Q: The target is an Asp23/Gls24 family envelope stress response protein from Eubacteriales.

Target sequence: MDVSAQSKSGRLNISEAVIGRIAQLVVRDVEGVYSMAPSPSRMRDIVLRSQRNRSILTRMNAGVAELDIYVKIKQGYRIKTVAEEIQNYVKEAVQNMTSIAVSKVNVYVQDVCVGKE

Starting antibody Fv, numbered sequentially along each chain: VH: QVQLVQSGGGVVQPRRSLRLSCAASGFTGDDIQDHWVRQAPGKGLEWVAVIIRLIDMEYYADSVKGRFTVSRDNSKNTLYLQMNSLRAEDTSVYYCARAVYVEGGGGDPLRYLSTWGQGTLVTVSS VL: QPVLTQPPSASGSPGQRVTISCSGSSSDYRFSKFNWYQQLPGTAPKLLIYSSDERPSGVPDRFSGSKSGTSASLAISGLQSEDEAVYYCAAADISSYFQRVFGGGTKLTVL

A model of the two together, with the target as the first chain:
Amino acid sequence: MDVSAQSKSGRLNISEAVIGRIAQLVVRDVEGVYSMAPSPSRMRDIVLRSQRNRSILTRMNAGVAELDIYVKIKQGYRIKTVAEEIQNYVKEAVQNMTSIAVSKVNVYVQDVCVGKE
Amino acid sequence: QVQLVQSGGGVVQPRRSLRLSCAASGFTGDDIQDHWVRQAPGKGLEWVAVIIRLIDMEYYADSVKGRFTVSRDNSKNTLYLQMNSLRAEDTSVYYCARAVYVEGGGGDPLRYLSTWGQGTLVTVSS
Amino acid sequence: QPVLTQPPSASGSPGQRVTISCSGSSSDYRFSKFNWYQQLPGTAPKLLIYSSDERPSGVPDRFSGSKSGTSASLAISGLQSEDEAVYYCAAADISSYFQRVFGGGTKLTVL
């Protein structure tokens, strides 16, 4: 069953990619975030079709979203505090914009950076 | 460079309708948010509405919800604000403004209102 | 509803430095980025500062922005007569996510 909302063009089917882009917009507004970071390369099996190393990985399970978010944090910020704000903002934004429930937001801090992005 | 050219304003009576247009030219990015911001005479800026290209969704300020509708025509690169059931307090200069986000490069995210139209006066009076 | 508070007016003499404050009403502004817009008389607003402290191309370096906690500040050094304008701070409203919140504006007079 697709998750959908009615729009001017009929049913709106919200893809995992759209959820990821919404999350990215919100994350970059959080003070203390230096930049998005690539996810680690994963070769689950021997399939090497393409590797994009996306910064936000989205999984849908029974219409509920789970997100993994990879970021770099600015030096001088409390990592735990920034990560918790990312979790709150992403969950609220995805739910408010799409009406898709978010069960989990995992934040992975890949680096702590000095200076401006 | 992005340029926003507005049209469609004027003087109307209360409870009537107007449609404002905002024609864009130039750069487009990976995501586009088109906003309407208004300014009553002698007053500050008030956010009115946004349409978000990425998800084709619109959001409105409480003061206009149910009366105003934002839409776009991508073939004409034009943003519209349909204003119904107009009231005296809707009298304002209406600006369209564009935020553009370019993903994936470590470049400067231009999500802020970097480009503004010239403004269109709407006067609602009996 | 989150609010951005600015003084209604500010003034300075040519060549001097003036600062304009912008105070956020919610602790959520600790994590927001702030913008500043300049509105010259009879014109549309123009982006002056983005991401709290960055200048777009074409904005003189005598304009600078900063952020501390839930507050933002615009500084104008070397004040010139053409700087007489209304200055608005702005941020994305955290609770509604894409709504833009504007401060009430500060009318800068060059004496």

A: Every structure and effect described here comes from computational prediction rather than measurement.

Q: Does predicted binding rise after heavy-chain Y59→D with light-chain R30→E?

A: No, it falls. The mutations add negative charge to CDR-H2 and CDR-L1, but neither this candidate nor the starting design can be placed reliably on the target, so contacts offer no explanation.

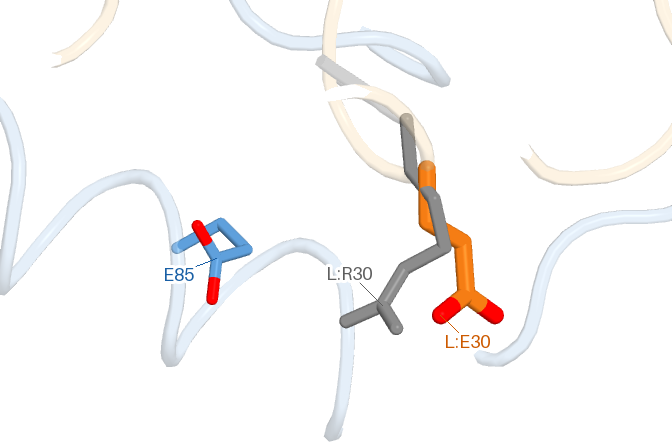
Light-chain R30→E with target E85, showing the old side chain in gray, the new one in orange and the target in blue. In every panel, a dashed line is a polar contact in that particular model; the description keeps to bonds found in a majority of the models.

Q: What do heavy-chain I55→N and Y59→F do to predicted affinity?

A: They reduce it. In CDR-H2, one side chain turns polar and the other loses its hydroxyl. The binding mode remains uncertain, and so does the cause.

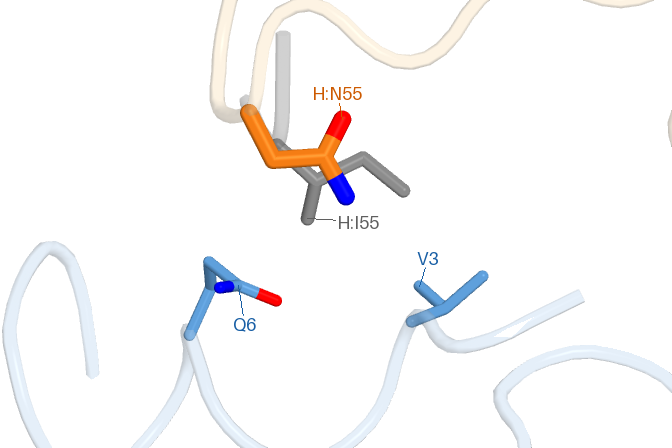
Heavy-chain I55→N with target V3 and Q6, the old binder superimposed on the new pose.

Q: With heavy-chain D31→N and I55→Y, is the antibody expected to hold on as well as before?

A: No, less well. CDR-H1 loses a charge and CDR-H2 gains an aromatic ring, again without a dependable pose to interpret.

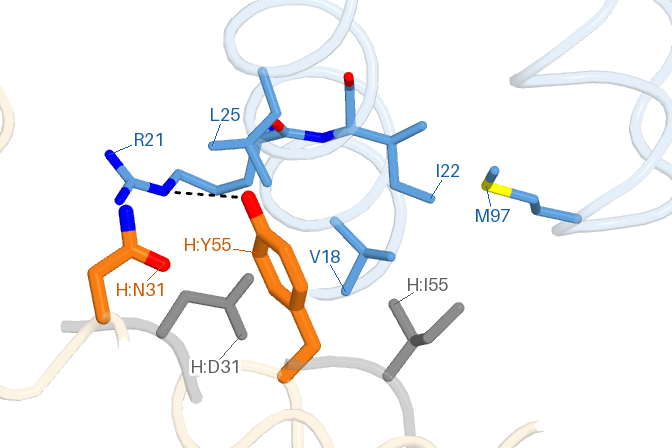
Heavy-chain I55→Y and D31→N with target V18, R21, I22, L25 and M97.

Q: Does modelled binding rise after heavy-chain Y101→V and R111→D plus light-chain Y97→T?

A: No, it falls. This candidate removes a ring from each of CDR-H3 and CDR-L3 and reverses a charge. Its placement is unresolved too, and the starting design remains the parent.

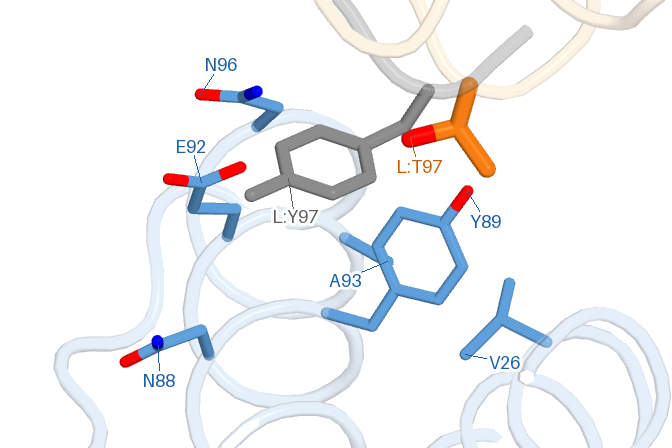
Light-chain Y97→T with target residues including Y89, A93 and N96.

Q: How do heavy-chain Y59→R and light-chain S32→A affect predicted affinity?

A: They raise it, and this candidate becomes the parent. A credible pose emerges, in which heavy-chain R59 in CDR-H2 lies against M97 on a target helix, while light-chain A32 in CDR-L1 only grazes target E31. Arginine's long hydrocarbon stem may suit methionine, though this pair alone cannot show which mutation matters.

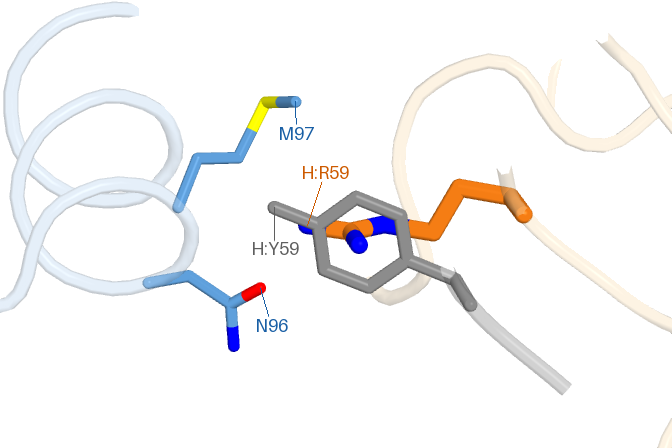
Heavy-chain Y59→R with target N96 and M97.

Q: Does the candidate with just the reversal, heavy-chain R59→Y, hold on as well?

A: No, it is predicted to hold on less well. Without the arginine that meets target M97, the pose becomes uncertain again, even with light-chain A32 present. That isolates a contribution from heavy-chain R59, which stays.

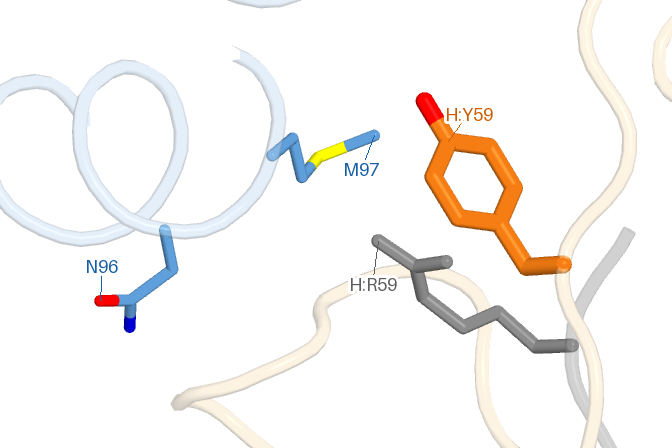
Heavy-chain R59→Y with target N96 and M97.

Q: Does computed binding rise after heavy-chain G29→F and R59→Y with light-chain Y97→H?

A: No, it falls sharply, and no reliable pose remains. In the parent, heavy-chain G29 has no consistent target contact, heavy-chain R59 meets target M97, and light-chain Y97 rests on target Y89 and A93. Losing the arginine probably explains part of the drop, but the other two mutations cannot be separated.

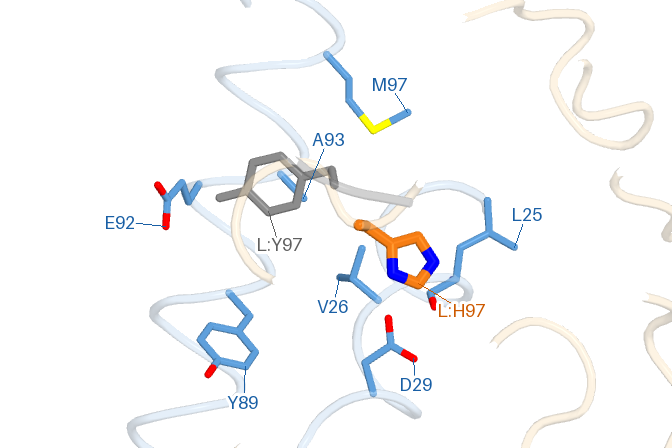
Light-chain Y97→H with target residues including Y89, A93 and M97.

Q: What do heavy-chain D31→N and L54→W do to predicted affinity?

A: They reduce it greatly and leave the pose in doubt. The parent's heavy-chain D31 forms a salt bridge with target R28, and heavy-chain L54 nestles against target R21 and L25 on the same helix. Asparagine lacks the charge and tryptophan may be too bulky, so either could be responsible.

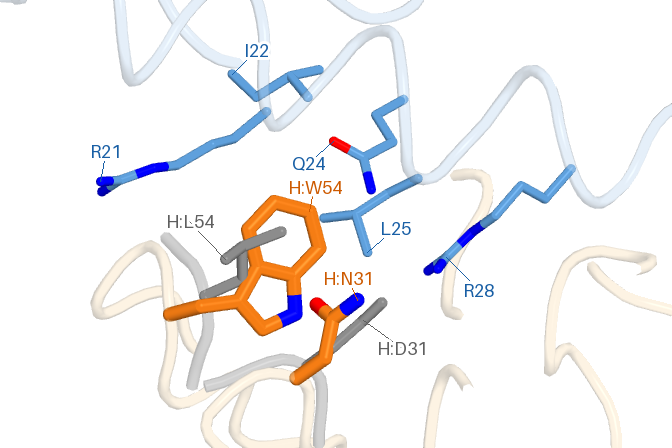
Heavy-chain L54→W and D31→N overlaid on the parent's pose, with target residues including R21, L25 and R28.

Q: With heavy-chain G106→P and light-chain I94→F and Y97→P, does the antibody hold on as well?

A: Yes, and it is predicted to hold on far better, so all three carry forward. In light-chain CDR-L3, F94 keeps isoleucine's contact with target Y89 and also reaches target D29. Light-chain position 97 moves from target Y89 and A93 to A93, N96 and M97. Heavy-chain P106 brushes target Y34, where glycine had no lasting contact.

The phenyl ring may span the two helical stretches, while proline may stiffen CDR-L3 and fit closely against a helix. No single mutation can take the credit.

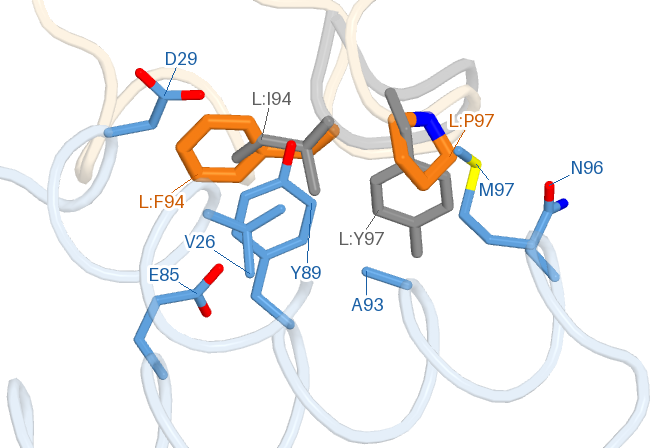
Light-chain Y97→P and I94→F with target residues including D29, Y89, A93, N96 and M97.

Q: Does predicted binding rise after light-chain A92→V?

A: No, it stays about flat, and the parent keeps alanine. This CDR-L3 residue skims target D29, and valine adds only a glancing touch on target Y89, apparently too little to matter.

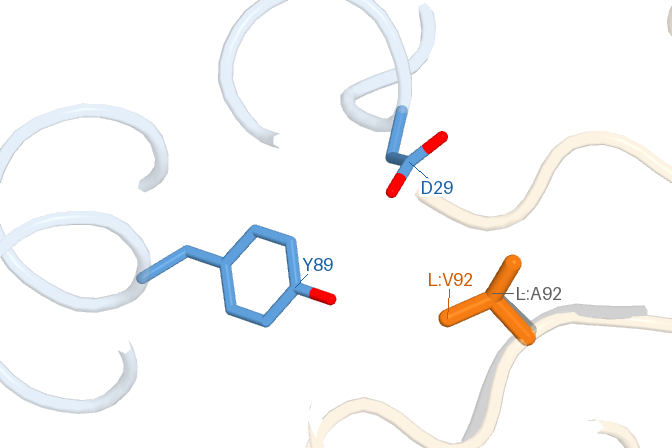
Light-chain A92→V with target D29 and Y89.

Q: What do heavy-chain D31→G and R59→G do to modelled affinity?

A: They reduce it greatly. The salt bridge to target R28 and the packing against target M97 both disappear from these positions, and light-chain P97 loses target N96. Glycine offers no replacement side chain and may also loosen the loops.

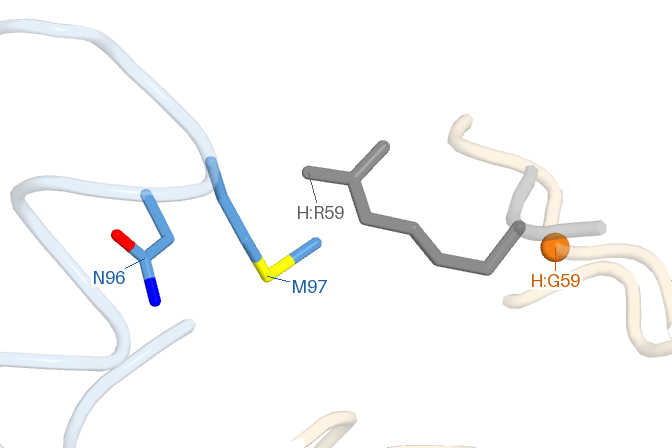
Heavy-chain R59→G with target N96 and M97.

Q: Does the candidate with light-chain K33→S and R100→S hold on as well as the parent?

A: No, its predicted hold is weaker. Like lysine, light-chain S33 hydrogen-bonds to the backbone of target R28, but it trades packing against target D29 and E31 for a backbone-to-backbone bond with D29. Light-chain position 100 loses its faint contact with target D29.

The pose also shifts. Heavy-chain R111 gains a salt bridge with target D29, and light-chain S51 a backbone hydrogen bond to target K74, while heavy-chain Y101 leaves target R28 and light-chain F31 leaves target T81. The new polar contacts seem not to repay the lost packing.

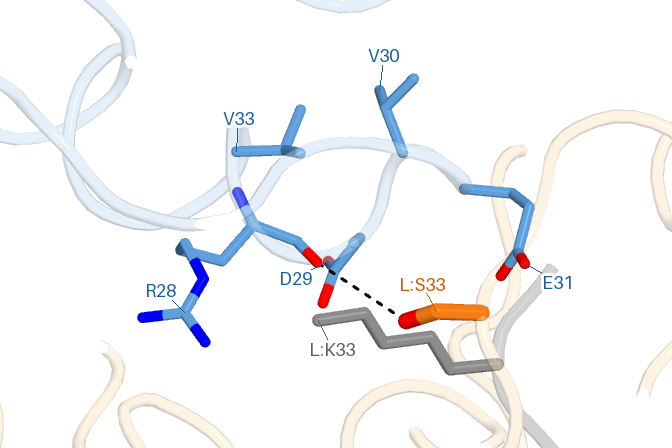
Light-chain K33→S with target R28, D29, V30, E31 and V33.

Q: Does computed binding rise after heavy-chain L54→T and R59→V?

A: No, it falls. Threonine still touches target R21, but loses the backbone hydrogen bond to it and leucine's contact with target L25. Valine still meets target M97. The shorter side chains may cover the helices less well, though their effects are not separated.

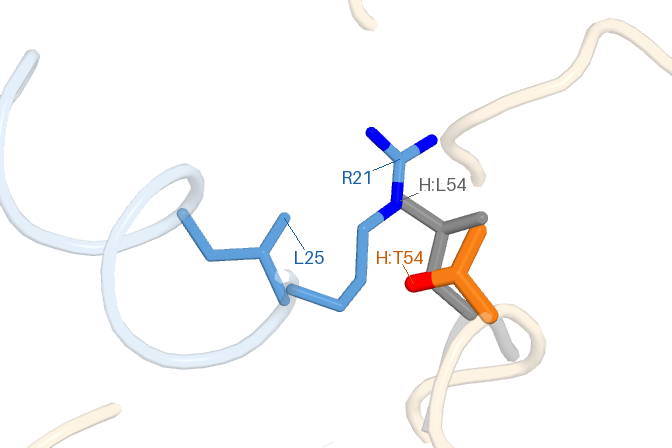
Heavy-chain L54→T with target R21 and L25.

Q: What does light-chain F98→L do to predicted affinity?

A: It raises it, making this candidate the parent. Both side chains sit against the hydrophobic patch of target L25, V26 and M97. The gains appear elsewhere, as heavy-chain I52 reaches target L25 and heavy-chain P109 reaches Y34 on a target strand. The smaller leucine may let neighboring loops settle closer.

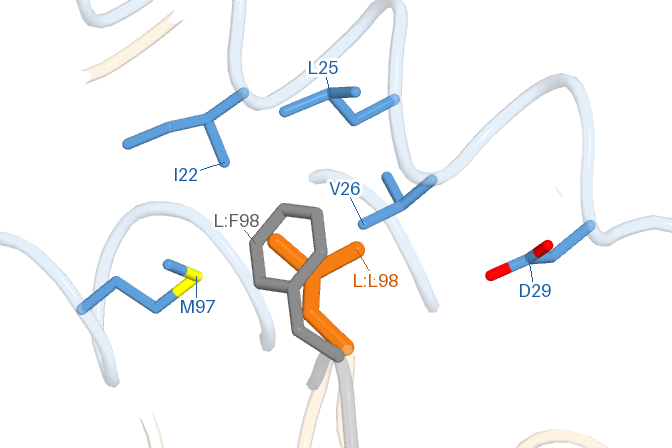
Light-chain F98→L with target I22, L25, V26, D29 and M97.

Q: With heavy-chain Y101→Q and P109→L, is the antibody expected to hold on as well?

A: No, less well. In CDR-H3, glutamine gives up tyrosine's packing against target R28, while leucine meets that arginine in place of proline's partner, target Y34. Heavy-chain P106 picks up target Y34, but heavy-chain I52 loses target L25 and light-chain K67 loses target E31. Light-chain D28 also approaches target E85, so charge repulsion may compound the lost packing.

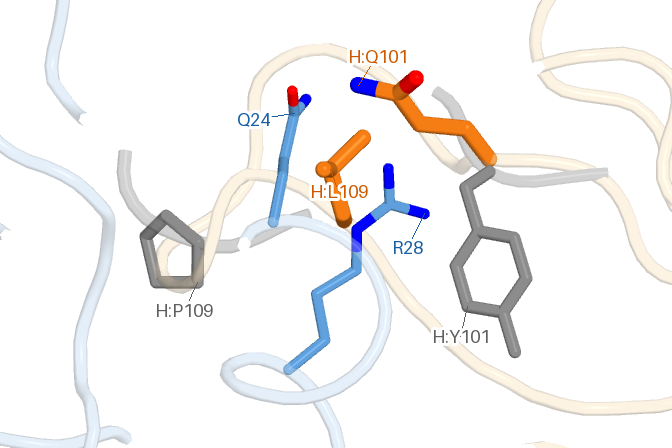
Heavy-chain P109→L and Y101→Q with target Q24 and R28, the parent superimposed on the new pose.

Q: Does predicted binding rise after heavy-chain D108→P?

A: No, it stays roughly level, and the parent is unchanged. Aspartate only grazes target S35. Proline makes no stable contact, although neighboring heavy-chain P109 now meets that serine. Position 108 appears peripheral.

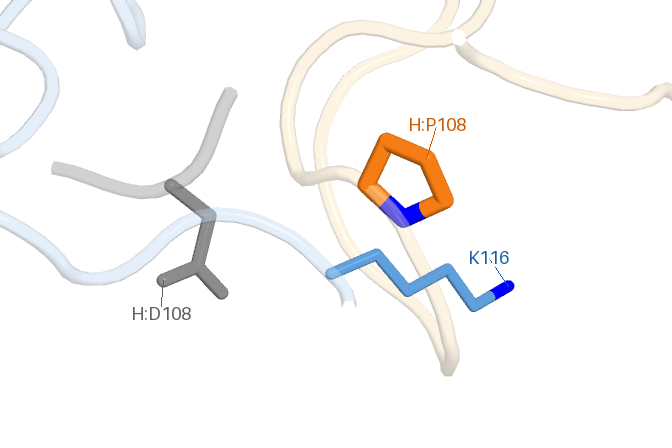
Heavy-chain D108→P with target K116, the parent superimposed on the new pose.

Q: Does the light-chain P97→N candidate hold on as well as before?

A: No, it is predicted to hold on far less well. Proline fits against target A93, N96 and M97, whereas asparagine scarcely reaches N96. Heavy-chain M57 also loses target M97, heavy-chain R59 loses its hydrogen bond to target N96, and light-chain F31 loses target T81. Such widespread losses from one mutation suggest that proline's rigid, nonpolar ring helps position the wider interface.

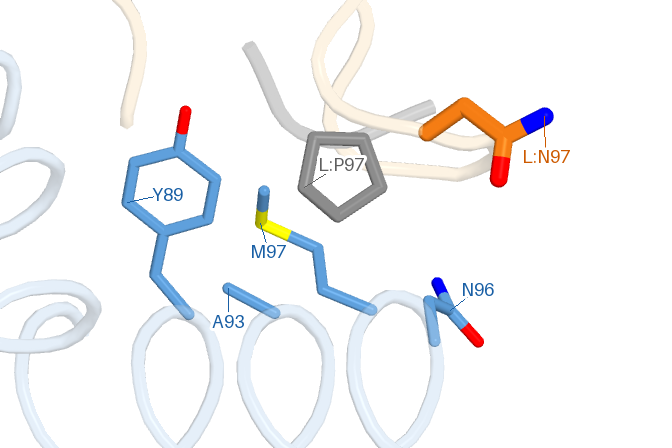
Light-chain P97→N with target Y89, A93, N96 and M97.

Q: Which design comes out best overall?

A: It is the one carrying heavy-chain Y59→R and G106→P with light-chain S32→A, I94→F, Y97→P and F98→L. Its predicted binding is far better than the starting design's, and its interface is modelled with confidence.

Final sequence: VH: QVQLVQSGGGVVQPRRSLRLSCAASGFTGDDIQDHWVRQAPGKGLEWVAVIIRLIDMERYADSVKGRFTVSRDNSKNTLYLQMNSLRAEDTSVYYCARAVYVEGGPGDPLRYLSTWGQGTLVTVSS VL: QPVLTQPPSASGSPGQRVTISCSGSSSDYRFAKFNWYQQLPGTAPKLLIYSSDERPSGVPDRFSGSKSGTSASLAISGLQSEDEAVYYCAAADFSSPLQRVFGGGTKLTVL

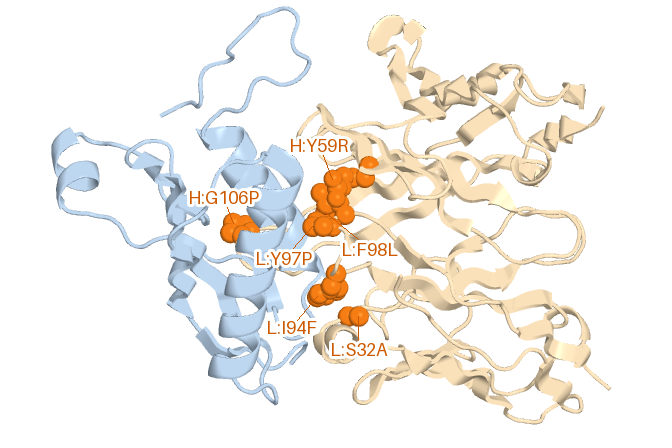
The final complex, with the target in pale blue, the binder in pale orange and side chains that differ from the start as orange spheres.

Q: What does this target want from a binder?

A: The predictions favor closely fitting nonpolar side chains across its helices. Single mutations give the clearest support to three choices: arginine over tyrosine at heavy-chain 59, beside target N96 and M97; proline over asparagine at light-chain 97, against target A93, N96 and M97; and leucine over phenylalanine at light-chain 98, on target L25, V26 and M97.

Other preferences rest on grouped mutations or modelled contacts alone. Aliphatic heavy-chain I52, L54 and I55 cover the helix around target L25, and aromatic light-chain F94 lies against target E85 and Y89 in the final model. Target R28 takes an acidic partner in heavy-chain D31 and a ring in heavy-chain Y101. Target D29 and E31 suit long basic side chains, with light-chain K33 touching both and light-chain R100 forming a salt bridge to D29.

The predictions disfavor candidates that strip away those charges or that ring, or that replace heavy-chain L54 with something much bulkier or smaller and polar. They show no clear benefit from the mutations at the lightly engaged light-chain 92 and heavy-chain 108.